# Substitutions in a minibinder against a 2'-5' RNA ligase family protein

The target is a 2'-5' RNA ligase family protein from Paenibacillus.

Target sequence: MYGVVAHFDQDTELYIKQVWKELSDHAVSKYAEEVQDRRPHITIAGYDSDVDIDQFISDFDFFYESKKQFSITMNSIGTFLNTGILFLAPVPSKELLTFHANHHRFFEKYRMNAESPYLPNNWVPHCTIANRLSDEKLKEAMSYCTTKIESISAMIVEVSVTKAIYENNKCIKSPSIHTKALDIV

Starting binder: MEILEKLKAIELIKEFDGKIKRYHVIFDSNLKEFEEIYEILKELSKEFDDDDDDVEFIIYIRL

Predicted complex (target, then binder):
């Protein structure tokens, strides 16, 4: 499974990593520890492992070489009920939604599941900060995050292609196999 | 639905795309209210599991 993810400016990335660390230190969530070299991100798209990855990366470079950085504001903490997932939610601004829609328009030729949560009509943009939470841990994590986190003004500064590596049906690695910096505004 | 009307959410947004009924439940920074509504929504989700396989609740607290 390949992913296309957007990453934040360095200060925001470090801030979110500190949140991950504090949740881990308080035994609330081990999200940061589950996947080696995990980075804060917003997932834009997912693709089957059988895509022509060399051609995909070539198209990725072509598409993203002229794309610009843009501002994003994450102003909510959210959860998908019954999933044990806690996330930072961005304002779904015109810039963010257009960025996402333009990606899917260009990459339409790469087959995707019609029910994928990353398709434009299904997408709930989010940056995961904890997963696999019991109900009690989710309430604890929500309490911590709403007390400690203020609205985050960030920039989306790069996009990456990731490859999920599984062991026992659990993702253990999701290395970036290709990264493209977005142009400075 | 009567059960949805009992929610104390500040904002409830229904989203229908022909595949998934999705409810965005949004609160302004009230943790106690979040915990109460969280439990109500868990019970409510069981009713939709019986009638509709594709109902999603997404709960937000504004920062």
């Amino acid at each position: 499974m390949y992913g296309v993810v957007a990453h934040f400016d360095q200060d925001t990335e470090l801030y979110i990593k500190q949140v991950w660390k504090e949740l881990s230190d308080h035994a609330v969530s081990k999200y940061a520890e589950e996947v080696q070299d995990r980075r804060p991100h917003i997932t834009i798209a997912g693709y089957d492992s059988d895509v022509d990855i060399d051609q995909f990366i070539s198209d990725f470079d072509f598409f993203y070489e002229s794309k610009k950085q843009f501002s994003i504001t994450m102003n909510s903490i959210g959860t998908f009920l019954n999933t044990g997932i806690l996330f930072l939610a961005p304002v779904p601004s015109k810039e963010l939604l257009t960025f996402h829609a333009n990606h899917h328009r260009f990459f339409e030729k790469y087959r995707m599941n019609a029910e994928s949560p990353y398709l434009p009509n299904n997408w709930v943009p989010h940056c995961t900060i904890a997963n696999r939470l019991s109900d009690e841990k989710l309430k604890e994590a929500m309490s911590y995050c709403t007390t400690k986190i203020e609205s985050i003004s960030a920039m989306i500064v790069e996009v990456s292609v990731t490859k999920a590596i599984y062991e026992n049906n659990k993702c253990i690695k999701s290395p970036s196999i290709h990264t493209k910096a977005l142009d400075i505004v | 639905m009567e059960i949805l009307e009992k929610l104390k959410a500040i904002e409830l947004i229904k989203e229908f795309d022909g595949k998934i009924k999705r409810y965005h439940v949004i609160f302004d920074s009230n943790l106690k209210e979040f915990e109460e509504i969280y439990e109500i929504l868990k019970e409510l989700s069981k009713e939709f599991d019986d009638d509709d396989d594709d109902v999603e609740f997404i709960i937000y607290i504004r920062l």

All structures and binding changes here are computed, not measured.

## p.Tyr60Lys and p.Ile61Asn

This variant should bind far less avidly than the starting design, which remains the current lead. In binder strand 3, Tyr60 rests against target Ser76, Phe87 and Ala89, whereas lysine reaches only Ala89. Asn61 trades isoleucine's packing against target Met142 and Thr146 for a hydrogen bond to Thr146, and the binder shifts. Lost hydrophobic contact is the likely cost.

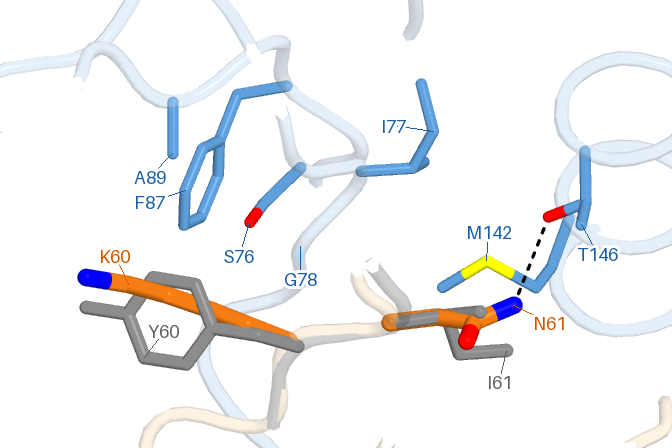
p.Tyr60Lys and p.Ile61Asn (old side chains gray, new orange) with target Phe87, Ala89, Met142 and Thr146 (blue). Throughout, dashed lines are the polar contacts of just the one model drawn; the description keeps to bonds found in a majority of the models.

## p.His24Trp and p.Ile61Ser

The binder is altered by p.His24Trp and p.Ile61Ser, and its predicted grip loosens. In strand 2, tryptophan only grazes target Val124, as histidine does. Ser61 keeps the backbone hydrogen bond to target Ile77 but loses Met142 and Thr146, suggesting that strand pairing needs support from a larger, nonpolar side chain.

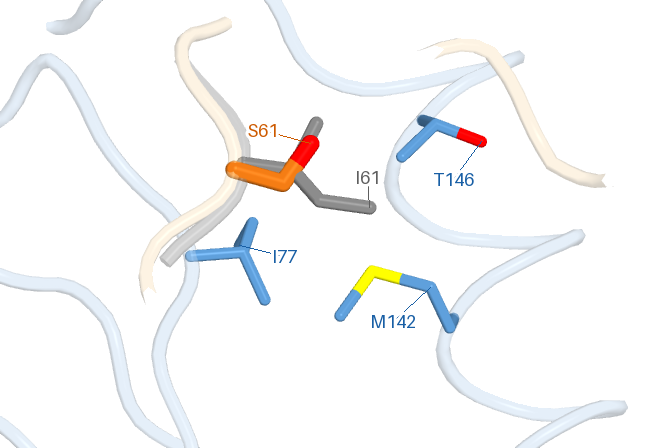
p.Ile61Ser with target Ile77, Met142 and Thr146.

## p.Leu31Phe and p.Glu39Met

When introduced together, these substitutions have little effect on predicted binding. Phe31, in a binder loop, keeps leucine's contacts with target Met142 and Ser143 and adds Lys139. In binder helix 2, Met39 gives up a salt bridge to target Lys139 but removes a negative charge near Asp135. Gains and losses may cancel, and neither substitution is kept.

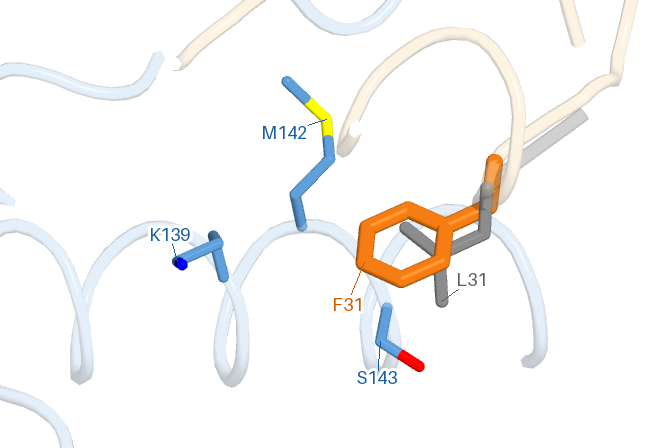
p.Leu31Phe with target Lys139, Met142 and Ser143.

## p.Glu15Pro and p.Tyr38Phe

This variant should bind much as the current lead does, and is set aside. Binder loop position 15 makes no lasting target contact either way. In helix 2, Phe38 preserves tyrosine's packing against target Leu81, Asp135, Leu138 and Lys139 but loses its hydrogen bond to Asp135. The ring probably matters more than the hydroxyl.

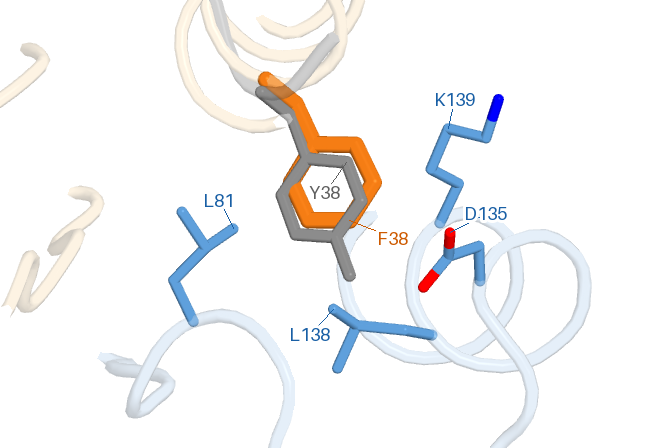
p.Tyr38Phe with target Leu81, Asp135, Leu138 and Lys139.

## p.Arg22Glu and p.Ile58Leu

With these substitutions, the binder's modelled grip weakens. In strand 2, Arg22 hydrogen-bonds to the backbone of target Asn122 and leans on Val124; glutamate loses the bond and scarcely reaches the valine. In strand 3, Ile58 meets target Phe80, Phe87 and Val124, but the differently branched leucine misses Phe87. Either loss could be responsible.

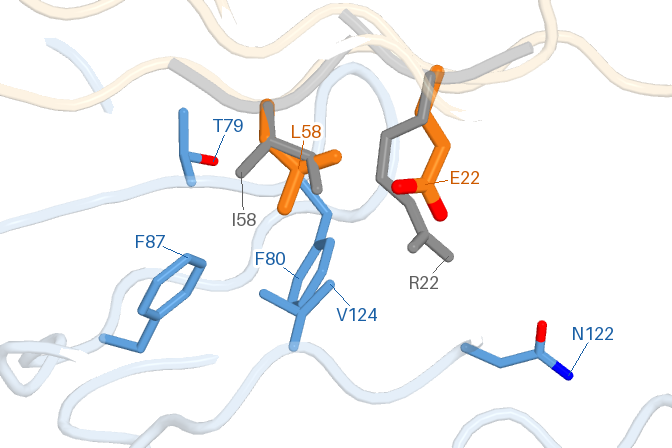
p.Arg22Glu and p.Ile58Leu with target Phe80, Phe87, Asn122 and Val124.

## p.Asp17Phe and p.Ile61Leu

Introducing this pair leaves predicted binding about the same, so the current lead stands. The binder's loop residue Asp17 only brushes target Asn121 and Asn122, and phenylalanine finds no stable partner. Leu61 retains isoleucine's backbone bond to target Ile77 and its packing against Met142 and Thr146, so another aliphatic residue appears acceptable here.

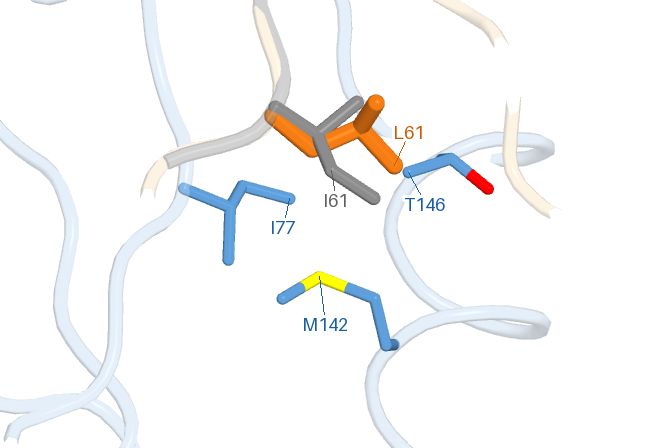
p.Ile61Leu with target Ile77, Met142 and Thr146.

## p.Glu15Asp and p.Ile61Leu

This variant should bind more avidly than the current lead, and takes its place. Neither acid at binder position 15 engages the target steadily, and Leu61 again reproduces isoleucine's contacts.

Elsewhere, binder Lys21 gains a hydrogen bond to target Asn122, and binder His24 and Ser29 settle against target Val124 and Thr146, respectively. Binder Leu31 leaves target Met142 and Ser143. These adjustments may help, but the substituted residues' own contacts do not explain the gain.

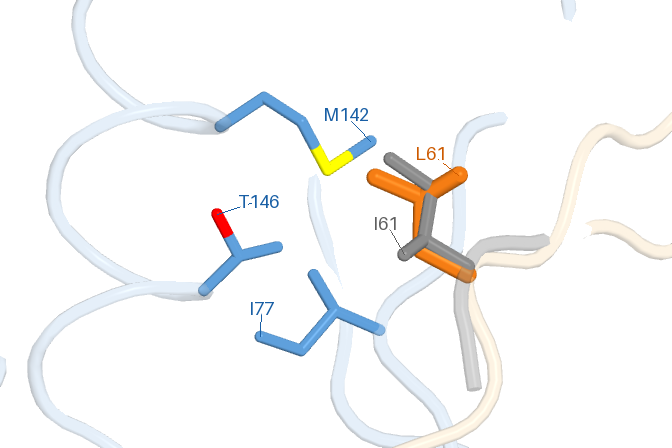
p.Ile61Leu beside target Ile77, Met142 and Thr146.

## p.Lys42Arg and p.Ile59Ala

The binder receives p.Lys42Arg and p.Ile59Ala, and its expected grip loosens greatly. In the current lead, Lys42 of helix 2 lies against target Leu81 and forms a salt bridge with Asp135. Binder Ile59, in strand 3, holds target Thr79 through packing and a backbone hydrogen bond. The variant cannot be placed reliably on the target, so the cause remains unclear.

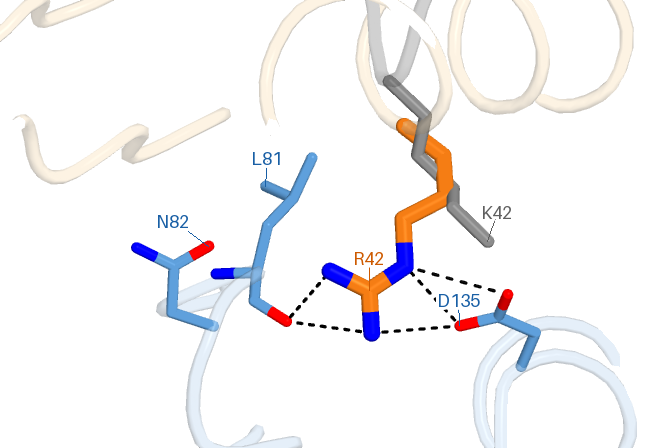
p.Lys42Arg with target Leu81, Asn82 and Asp135.

## p.Arg22Ile and p.Ile58Ser

Together, these substitutions severely impair predicted binding. Ile22 loses arginine's hold on target Asn122 and Val124, while the small, polar Ser58 keeps target Phe80 but loses Phe87 and Val124. Among other rearrangements, binder Lys21 loses its bond to target Asn122. Uncovering the hydrophobic patch and releasing the target loop may both contribute.

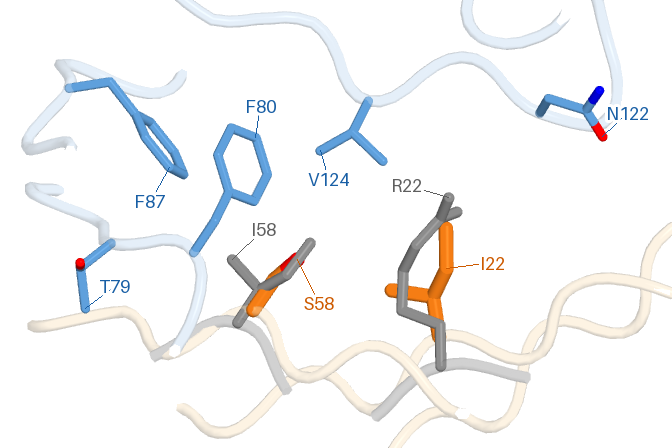
p.Arg22Ile and p.Ile58Ser with target Phe80, Phe87, Asn122 and Val124.

## p.Glu33Asp and p.Glu35Asp

This variant should bind more avidly than the current lead, and both substitutions are carried forward. Each shortens a side chain while preserving its charge. Binder loop position 33 has no persistent target contact before or after, and position 35 in helix 2 still touches target Lys139. Binder Glu39 gains packing against that lysine, while binder His24 loses its packing against target Val124. A better fit around Lys139 is plausible, though the contacts offer only a partial explanation.

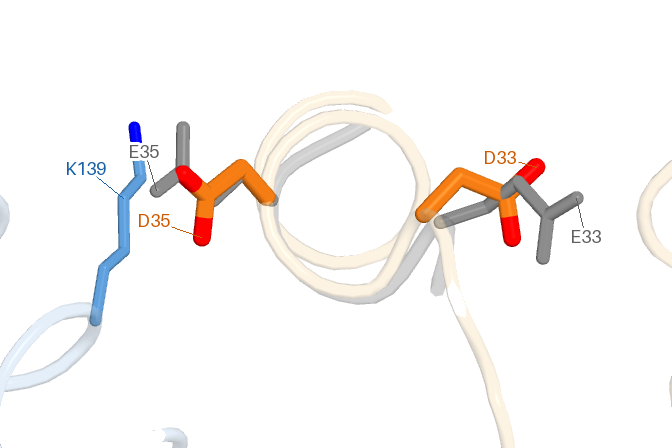
p.Glu33Asp and p.Glu35Asp with target Lys139.

## p.Asp17Phe and p.Glu39Asp

These substitutions leave the binder with a much looser predicted grip. Position 17 still lacks a stable partner. The shorter Asp39 keeps the salt bridge to target Lys139 and no longer crowds the like-charged Asp135, but stops packing against the lysine. Binder Lys21 also loses its bonds to target Asn121 and Asn122. Since methionine at 39 is tolerated in an earlier variant, local packing alone may not explain so large a drop.

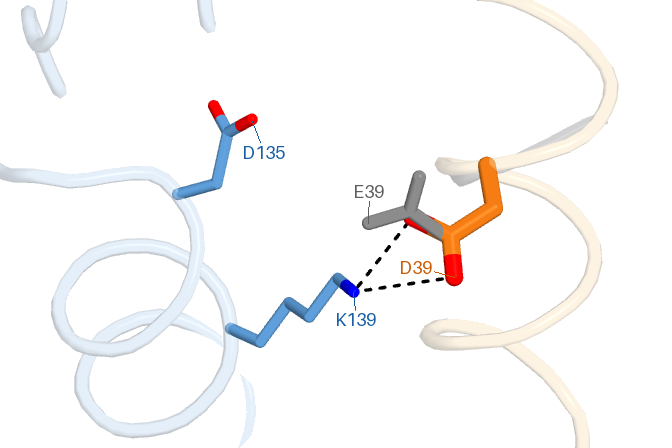
p.Glu39Asp with target Asp135 and Lys139.

## p.Arg22Leu and p.Arg62Tyr

When introduced into the current lead, this pair sharply reduces computed binding. Leu22 cannot supply arginine's hydrogen bond to target Asn122 and hardly meets Val124. In binder strand 3, Tyr62 stays against target Asn75 but loses the bond to Ser76. Both sites may favor a long hydrogen-bond donor, although their effects cannot be separated.

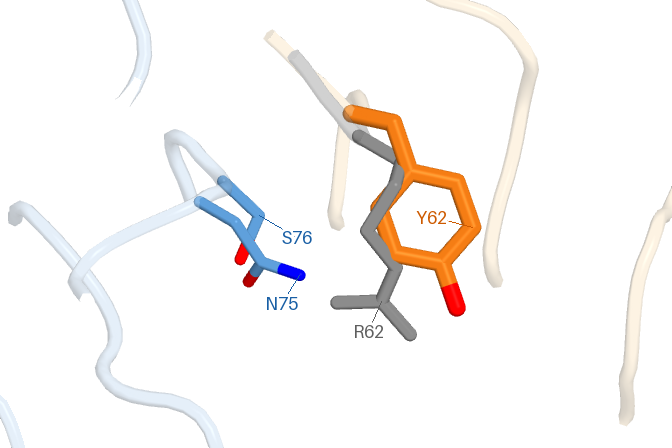
p.Arg62Tyr with target Asn75 and Ser76.

## p.Ile58Leu and p.Arg62Ala

This variant should bind less avidly than the current lead. Leu58 again keeps target Phe80 and Val124 while missing Phe87. Binder Ala62 only skims target Asn75 and Ser76, without arginine's hydrogen bond. The repeated loss of Phe87 suggests that shape matters at position 58, even among side chains of equal size.

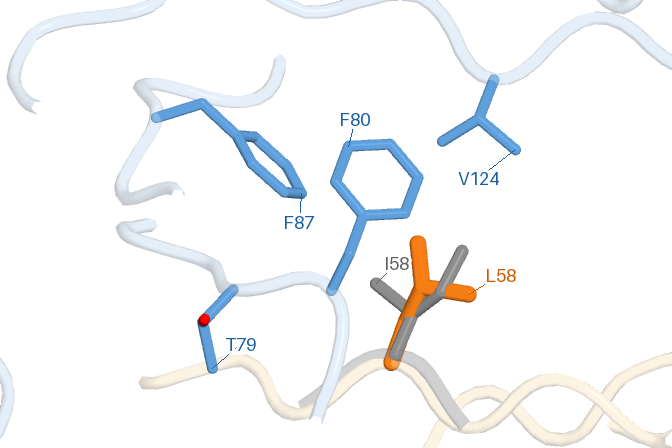
p.Ile58Leu with target Phe80, Phe87 and Val124.

## p.Glu39Tyr and p.Leu61Gln

The binder is altered by p.Glu39Tyr and p.Leu61Gln, and its modelled grip becomes far weaker. Tyr39 forfeits the salt bridge and packing with target Lys139. Binder Gln61 retains target Ile77 and Thr146 but loses Met142. Every polar residue tried at 61 loses this methionine contact, a likely contributor to the decline.

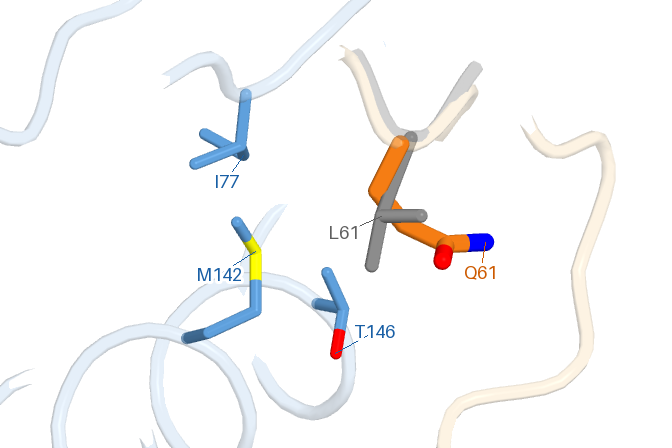
p.Leu61Gln with target Ile77, Met142 and Thr146.

## p.Phe16Lys and p.Glu56Gln

This pair has essentially no effect on predicted binding and is not retained. In a binder loop, Phe16 grazes target Asn121, whereas lysine makes no lasting contact. In strand 3, either residue at 56 just brushes target Phe80. Both positions seem peripheral enough to tolerate a change in charge.

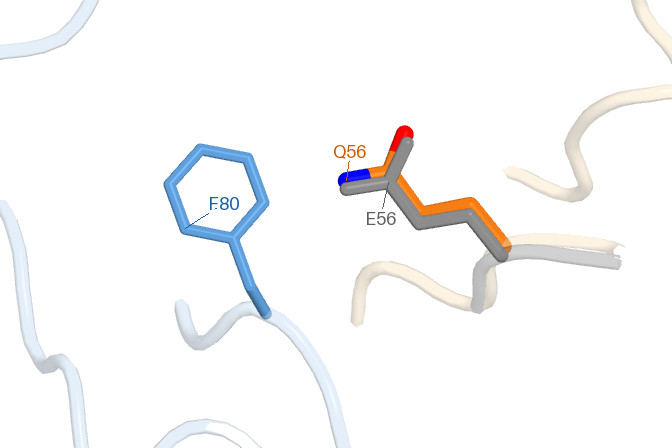
p.Glu56Gln with target Phe80.

## p.Lys42Arg and p.Leu63Val

This variant should bind less avidly than the current lead. Arg42 keeps the salt bridge to target Asp135 and adds a hydrogen bond to Asn82, but loses lysine's packing against Leu81 and Asp135. At the binder's C terminus, Val63 still contacts target Asn75, Ile77 and Glu150, yet falls short of Ser76, Ile149 and Ser151, which leucine reaches. Reduced packing probably outweighs the added bond.

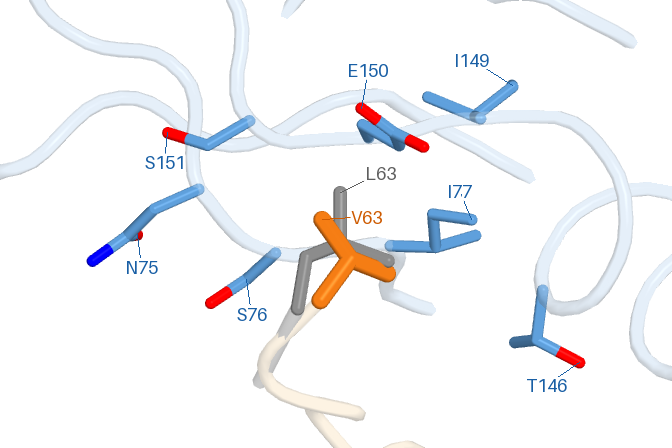
p.Leu63Val with target Asn75, Ser76, Ile77, Ile149, Glu150 and Ser151.

## The design with p.Glu15Asp, p.Glu33Asp, p.Glu35Asp and p.Ile61Leu

The best design carries these four conservative substitutions. It is predicted to bind far better than the starting binder, with a confidently modelled interface.

Final binder: MEILEKLKAIELIKDFDGKIKRYHVIFDSNLKDFDEIYEILKELSKEFDDDDDDVEFIIYLRL

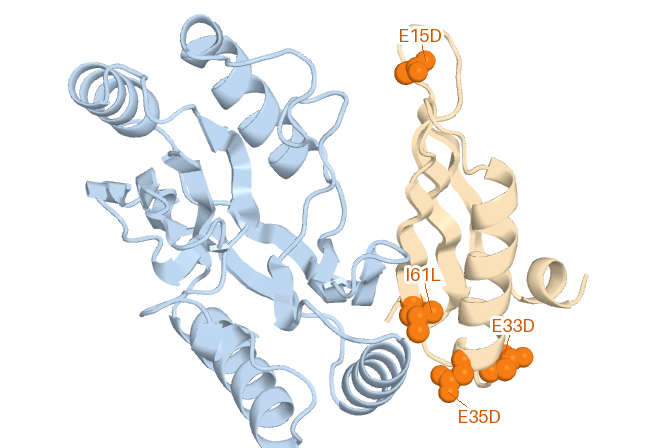
The final complex, with the target pale blue, the binder pale orange and the substituted side chains as orange spheres.

## What this target wants from a binder

The predictions favor a binder strand whose backbone pairs with the target from Asn75 to Leu81, supported by hydrophobic Phe57, Ile58, Ile59, Tyr60 and Leu63. Position 61 suits leucine or isoleucine, which cover target Met142.

In binder helix 2, they favor an aromatic ring at 38, lysine at 42 opposite target Asp135, and Phe34, Asp35 and Glu39 around target Lys139. Long hydrogen-bond donors complete the interface: binder Lys21 and Arg22 reach the target's Asn121–Asn122 loop, and binder Arg22 and Arg62 also rest against target Val124 and Asn75, respectively, with Arg62 bonding to target Ser76.

The predictions disfavor polar residues at binder position 61, smaller side chains at 59 or 63, and replacement of Arg22, Lys42, Ile58, Tyr60 or Arg62. Because the substitutions come in pairs, each single-position preference remains an inference.